The target is the Cthe-2314-like HEPN domain-containing protein from Pseudomonas.

Target sequence: MSNDDFKPREPFSIDWLRPYNLGPSDEHLHAMGQFIVNYSAVEWQISELFAFFLKMPVSESQKLSVEANISMAGMIRYVQGRIADSKISDQQAADDLLLTLKTFDAVSALRHKIVHWQWGLNEGPTATLTDLIKPKNSKKSNATLKIDELRDQCLKLMRILQAISMNGQIIRGIRTRAQILEIHKDTSPEKLFRP

Starting minibinder sequence: MTRLDLPDGSIVFAEVEPVPGTDNWRAFVEVTSPSGQVFQTELVDDDLDALKAKGVVFVHASIVMANTNDQIRDHLDEATGRRR

All the structures and binding effects here are computed predictions, not laboratory measurements.

## Mutant 1: positions 7 and 60

We begin with arginine in place of the binder's Pro7 and tyrosine in place of His60. This ranks lower than the starting design, which remains our reference. Pro7, in a loop, touches target Asp186, while His60, on the helix, meets target Gln162 and His184 and hydrogen-bonds to Thr187. The mutant has no reliable placement, so we cannot trace the cause.

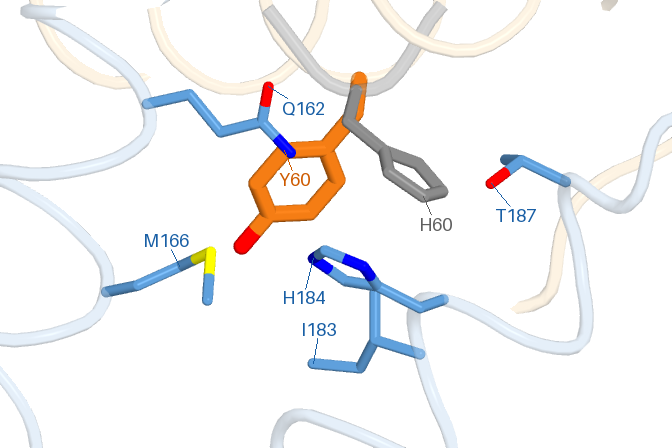
Tyrosine in place of His60, with the old side chain gray, the new one orange and target residues, including Gln162, His184 and Thr187, blue. Here and below, any dashes link polar atoms that lie close in one sampled model; the text follows the consensus of the predictions, so the two can differ.

## Mutant 2: positions 60 and 67

With arginine in place of His60 and glutamate in place of Asn67, predicted affinity is higher, and this becomes the reference. Arg60 keeps histidine's partners. Further along the helix, Asn67 has no steady contact, whereas Glu67 forms a salt bridge with target Arg175. That charge pairing plausibly helps, although the two mutations are not tested separately.

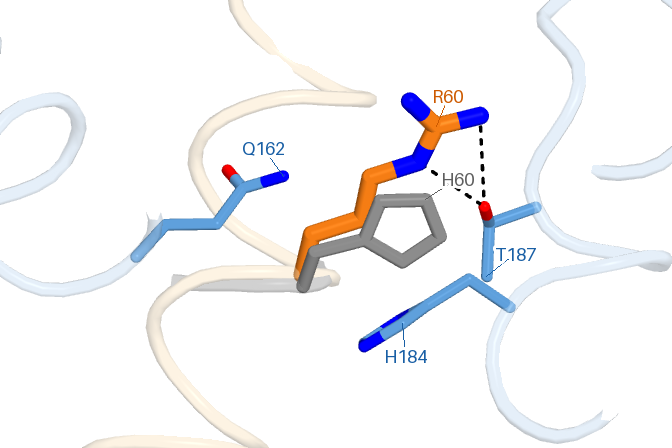
Arginine in place of His60, beside target Gln162, His184 and Thr187.

## Mutant 3: positions 6 and 12

Phenylalanine in place of Leu6, with isoleucine in place of Val12, ranks far lower. In the reference's strands, Leu6 rests on target Asp186 and Thr187, and Val12 on target Leu192. Both replacements are larger and may crowd this patch, but the modelled complex is too uncertain to tell.

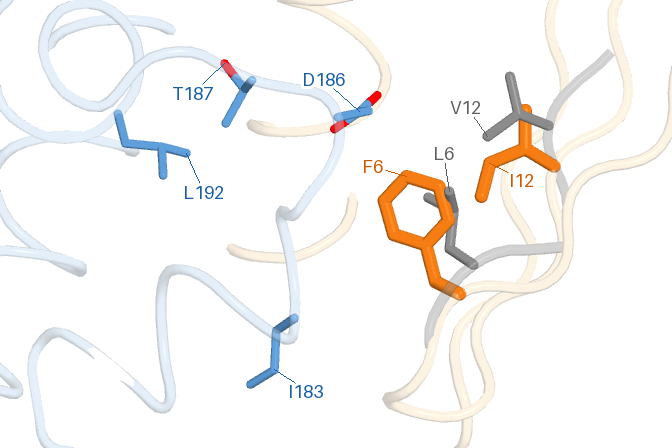
Phenylalanine in place of Leu6 and isoleucine in place of Val12, near target Asp186, Thr187 and Leu192.

## Mutant 4: positions 65 and 68

Tyrosine in place of both Met65 and Thr68 is computed to be strongly unfavorable. On the helix, Met65 lies against target Asn38, Ala41 and Leu161, while Thr68 touches target Ala41 and Trp44 and hydrogen-bonds to Gln45. No dependable binding arrangement emerges, perhaps because two rings a turn apart need too much room.

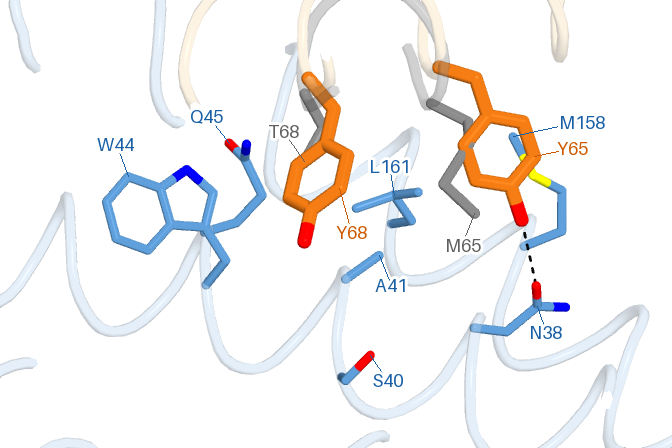
Tyrosine in place of Met65 and Thr68, among target Asn38, Ala41, Trp44, Gln45 and Leu161.

## Mutant 5: positions 8 and 58

Next come glutamate in place of Asp8 and isoleucine in place of Phe58, and predicted affinity is much lower. Loop residue Asp8 contacts target Ile183, and helical Phe58 contacts target Met158. Losing the ring may weaken hydrophobic packing, though the new contacts cannot be read reliably.

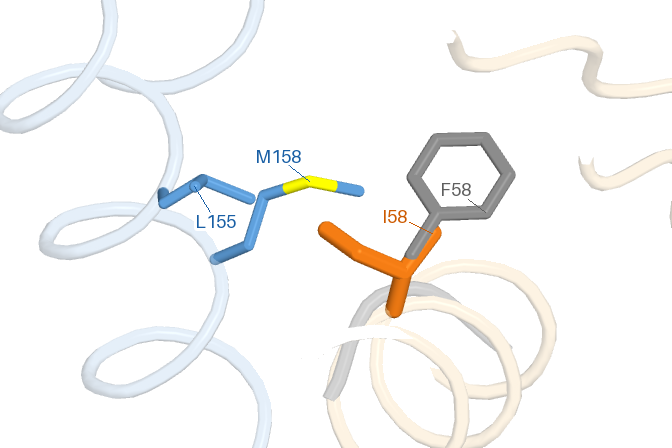
Isoleucine in place of Phe58, overlaid on the reference pose beside target Leu155 and Met158.

## Mutant 6: positions 12 and 65

Alanine in place of Val12, with tyrosine in place of Met65, ranks higher, and we carry both forward. Ala12 largely gives up valine's contact with target Leu192. Tyr65 keeps methionine's partners, adds target Met158, and hydrogen-bonds to target Asn38 and the backbone of Val37. A ring tipped with a hydroxyl seems suited to this partly greasy, partly polar site. That also makes Tyr68 the likelier problem in mutant 4.

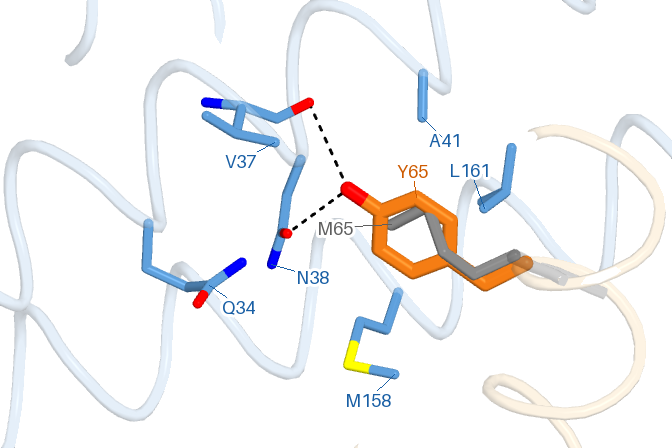
Tyrosine in place of Met65, with target Val37, Asn38, Ala41, Met158 and Leu161.

## Mutant 7: positions 60 and 64

Now take histidine in place of Arg60 and tryptophan in place of Val64. The pair is computed to be very unfavorable. In the reference, Arg60 hydrogen-bonds to both the side chain and backbone of target Thr187, and Val64, a helical turn away, touches target Leu161 and Gln162. Without a trustworthy placement, lost hydrogen bonding and excess bulk both remain possible explanations.

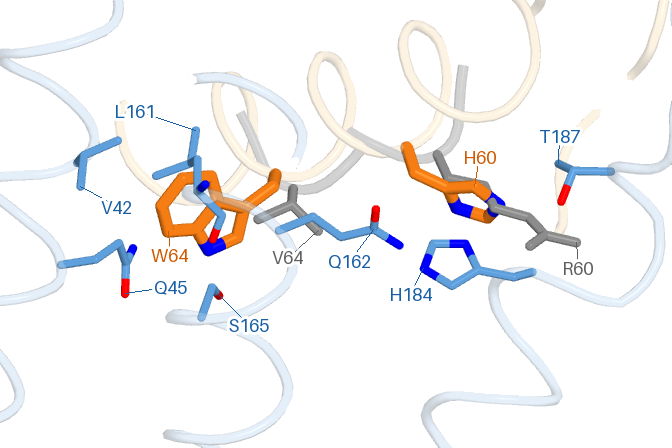
Histidine in place of Arg60 and tryptophan in place of Val64, overlaid on the reference pose near target Leu161, Gln162, His184 and Thr187.

## Mutant 8: positions 60 and 65

Histidine in place of Arg60, with methionine in place of Tyr65, ranks much lower. His60 still touches target His184 and Thr187, but without arginine's hydrogen bonds. Met65 loses the hydrogen bonds to target Val37 and Asn38, along with the Met158 contact. Since most packing survives, the polar contacts appear to matter.

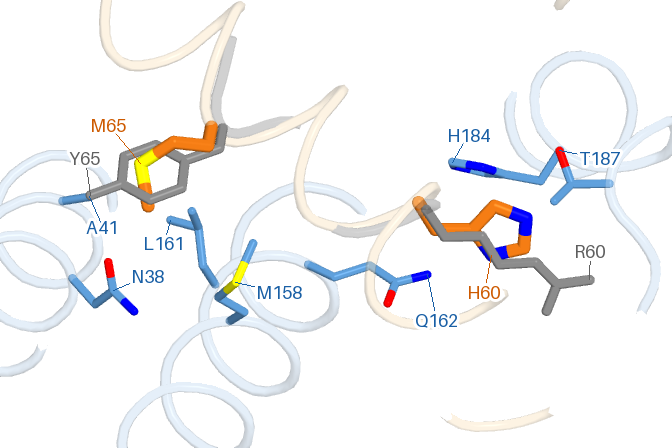
Methionine in place of Tyr65 and histidine in place of Arg60, with target Asn38, Met158, His184 and Thr187.

## Mutant 9: positions 64 and 75

Phenylalanine in place of Val64, with leucine in place of His75, is computed to be favorable and gives us a new reference. Phe64 keeps target Gln162 and trades Leu161 for Ser165, Met166 and Ile180. Nearby, binder Glu67 gains a hydrogen bond to target Gln169. Further down the helix, Leu75 stays against target Trp44 and Ser59 but loses histidine's hydrogen bond to Gln62. The ring's reach toward hydrophobic neighbors is a plausible benefit, though it is not isolated here.

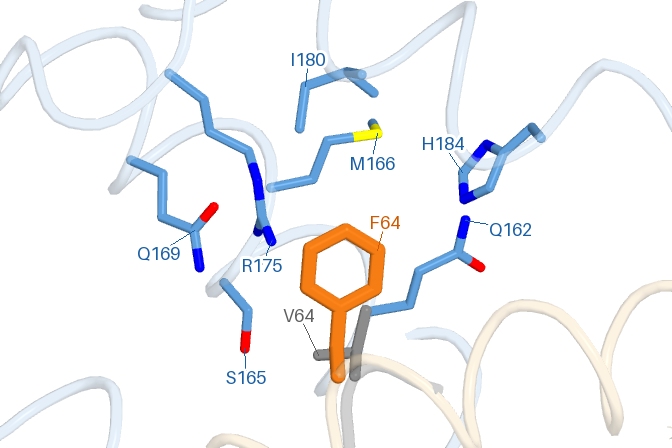
Phenylalanine in place of Val64, among target Gln162, Ser165, Met166 and Ile180.

## Mutant 10: positions 52 and 65

With arginine in place of Lys52 and threonine in place of Tyr65, predicted affinity is far lower. Helical Lys52 leans on target Phe193 in the reference. The mutant's placement is uncertain, but threonine is probably too short to reach target Val37 and Asn38 as tyrosine does.

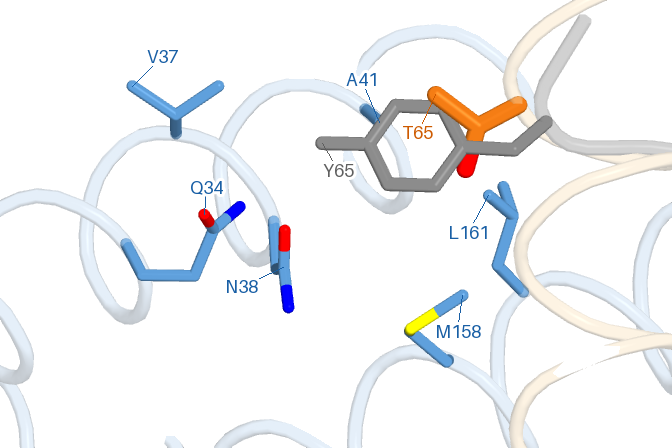
Threonine in place of Tyr65, overlaid on the reference pose with target Val37, Asn38 and Met158.

## Mutant 11: positions 6 and 60

Tyrosine in place of Leu6, with serine in place of Arg60, ranks far lower. Both original residues contact target Thr187, and the mutant yields no credible complex. Serine may fall short of that residue, or the ring may fit poorly on the strand.

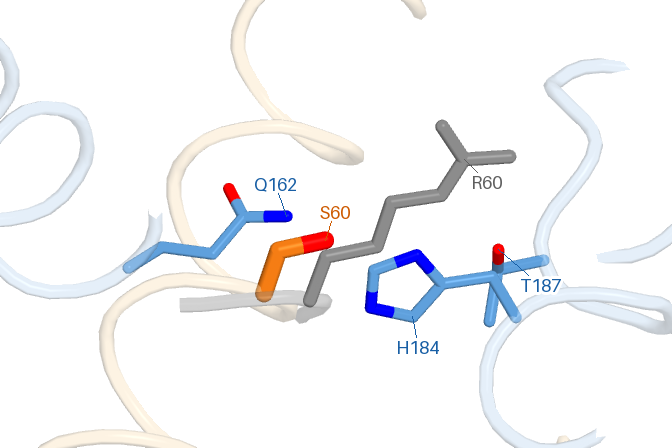
Serine in place of Arg60, overlaid on the reference pose beside target Gln162, His184 and Thr187.

## Mutant 12: positions 64 and 71

What about valine in place of Phe64 and leucine in place of Gln71? Predicted affinity is much lower. Val64 touches target Leu161 and Ser165 but misses Gln162, Met166 and Ile180. Leu71, also on the helix, still rests on target Trp44, yet cannot make glutamine's hydrogen bonds to Trp44 and Gln45. Either loss could contribute.

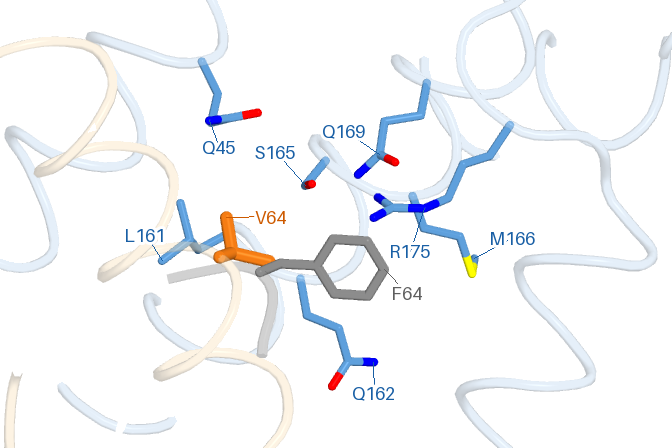
Valine in place of Phe64, near target Leu161, Gln162, Ser165 and Met166.

## Mutant 13: positions 55 and 61

Tyrosine in place of Gly55, with leucine in place of Ala61, is computed to be highly unfavorable. Gly55 only grazes target Leu192 and Phe193, and Ala61 sits against target Met158. These helix positions may lack room for large side chains, although the mutant's structure is too doubtful to confirm it.

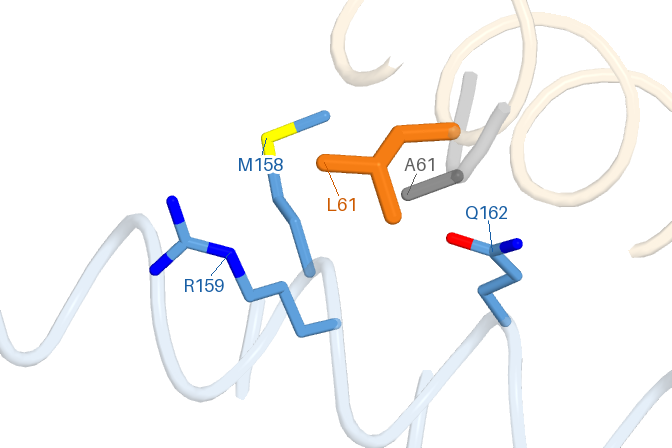
Leucine in place of Ala61, with target Met158, Arg159 and Gln162.

## Mutant 14: positions 60 and 65

We return to histidine in place of Arg60 and methionine in place of Tyr65, now alongside Phe64 and Leu75. The mutant ranks lower. Both positions keep their packing partners, while the hydrogen bonds to target Thr187, Val37 and Asn38 disappear. The drop is milder than in mutant 8, but again suggests that polar contacts count.

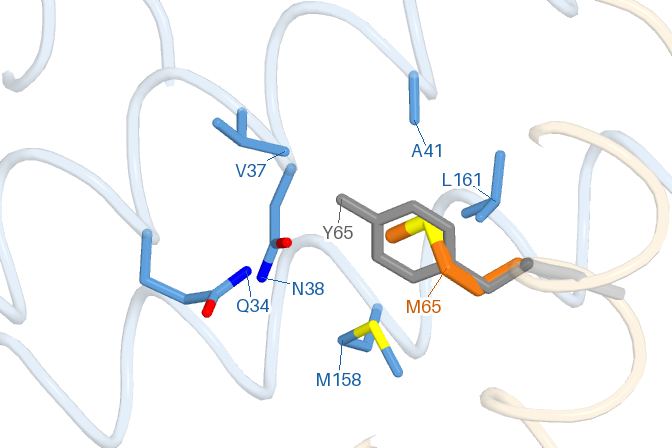
Methionine in place of Tyr65, beside target Val37, Asn38, Met158 and Leu161.

## Mutant 15: positions 4 and 71

For tyrosine in place of Leu4 and glutamate in place of Gln71, predicted affinity is far lower. Strand residue Leu4 contacts target Asp186, Lys191 and Leu192, while Gln71 hydrogen-bonds to target Trp44 and Gln45. The new contacts are unresolved, but glutamate lacks the amide's hydrogen-bond donor and might be repelled by target Glu48.

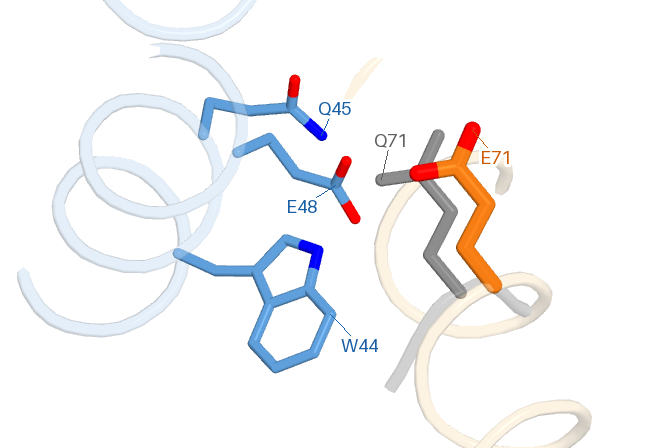
Glutamate in place of Gln71, overlaid on the reference pose with target Trp44, Gln45 and Glu48.

## Mutant 16: positions 54 and 60

Methionine in place of Lys54, with alanine in place of Arg60, ranks much lower. Helical Lys54 touches target Leu155 and forms a salt bridge with Asp152. We have no reliable complex, but methionine cannot supply that charge, nor can alanine's side chain hydrogen-bond to target Thr187.

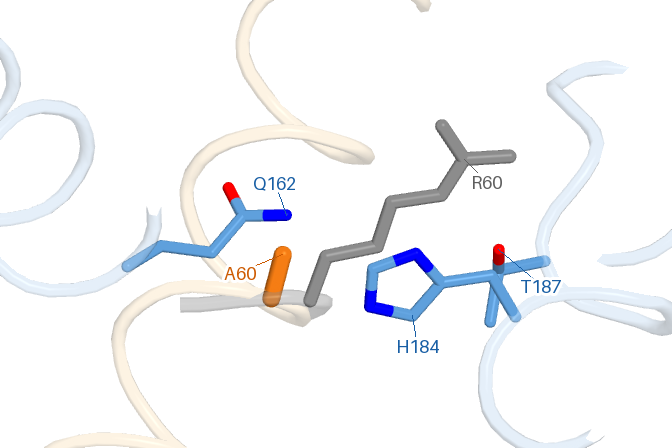
Alanine in place of Arg60, overlaid on the reference pose near target Gln162, His184 and Thr187.

## Mutant 17: positions 54 and 71

Asparagine in place of Lys54, with glutamate in place of Gln71, is computed to be strongly unfavorable. The placement is again uncertain. Losing the charge that pairs with target Asp152 may hurt, as may putting an acid beside target Trp44 and Gln45.

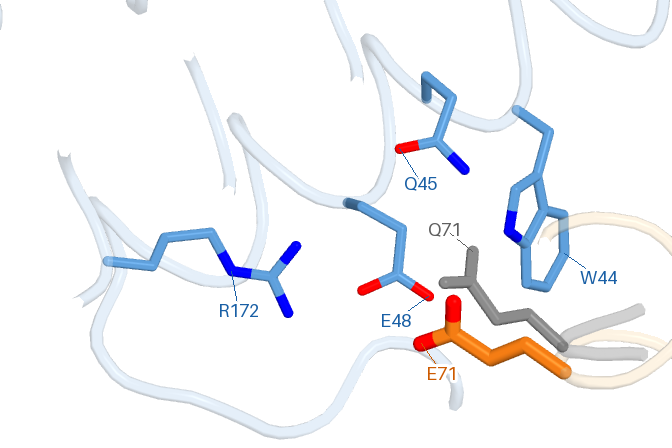
Glutamate in place of Gln71, overlaid on the reference pose beside target Trp44, Gln45, Glu48 and Arg172.

## What the predictions favor

The best design overall is mutant 9, which ranks far higher than the start. It differs by carrying Ala12, Arg60, Phe64, Tyr65, Glu67 and Leu75.

Final sequence: MTRLDLPDGSIAFAEVEPVPGTDNWRAFVEVTSPSGQVFQTELVDDDLDALKAKGVVFVRASIFYAETNDQIRDLLDEATGRRR

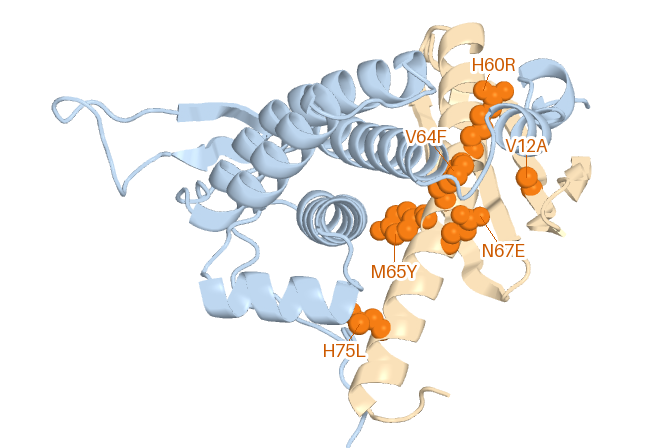
The final complex, with the target pale blue, the binder pale orange and side chains that differ from the start as orange spheres.

The predictions favor a binder helix that combines hydrophobic packing with well-placed polar groups. Phenylalanine at 64 reaches target Met166 and Ile180, and tyrosine at 65 packs while hydrogen-bonding to target Val37 and Asn38. Arginine at 60 bonds to target Thr187, and neutral glutamine at 71 to target Trp44 and Gln45. Lysine at 54 and glutamate at 67 complement target Asp152 and Arg175. From the strands, leucines at 4 and 6 and smaller hydrophobic residues cover the target's tail between Asp186 and Phe193.

Because the mutations come in pairs, each single preference is an inference. With that caution, the predictions favor avoiding aromatic rings at binder positions 4, 6, 55 and 68, extra bulk at 61, short side chains at 60, 64 and 65, an acid or leucine at 71, and loss of the positive charge at 54.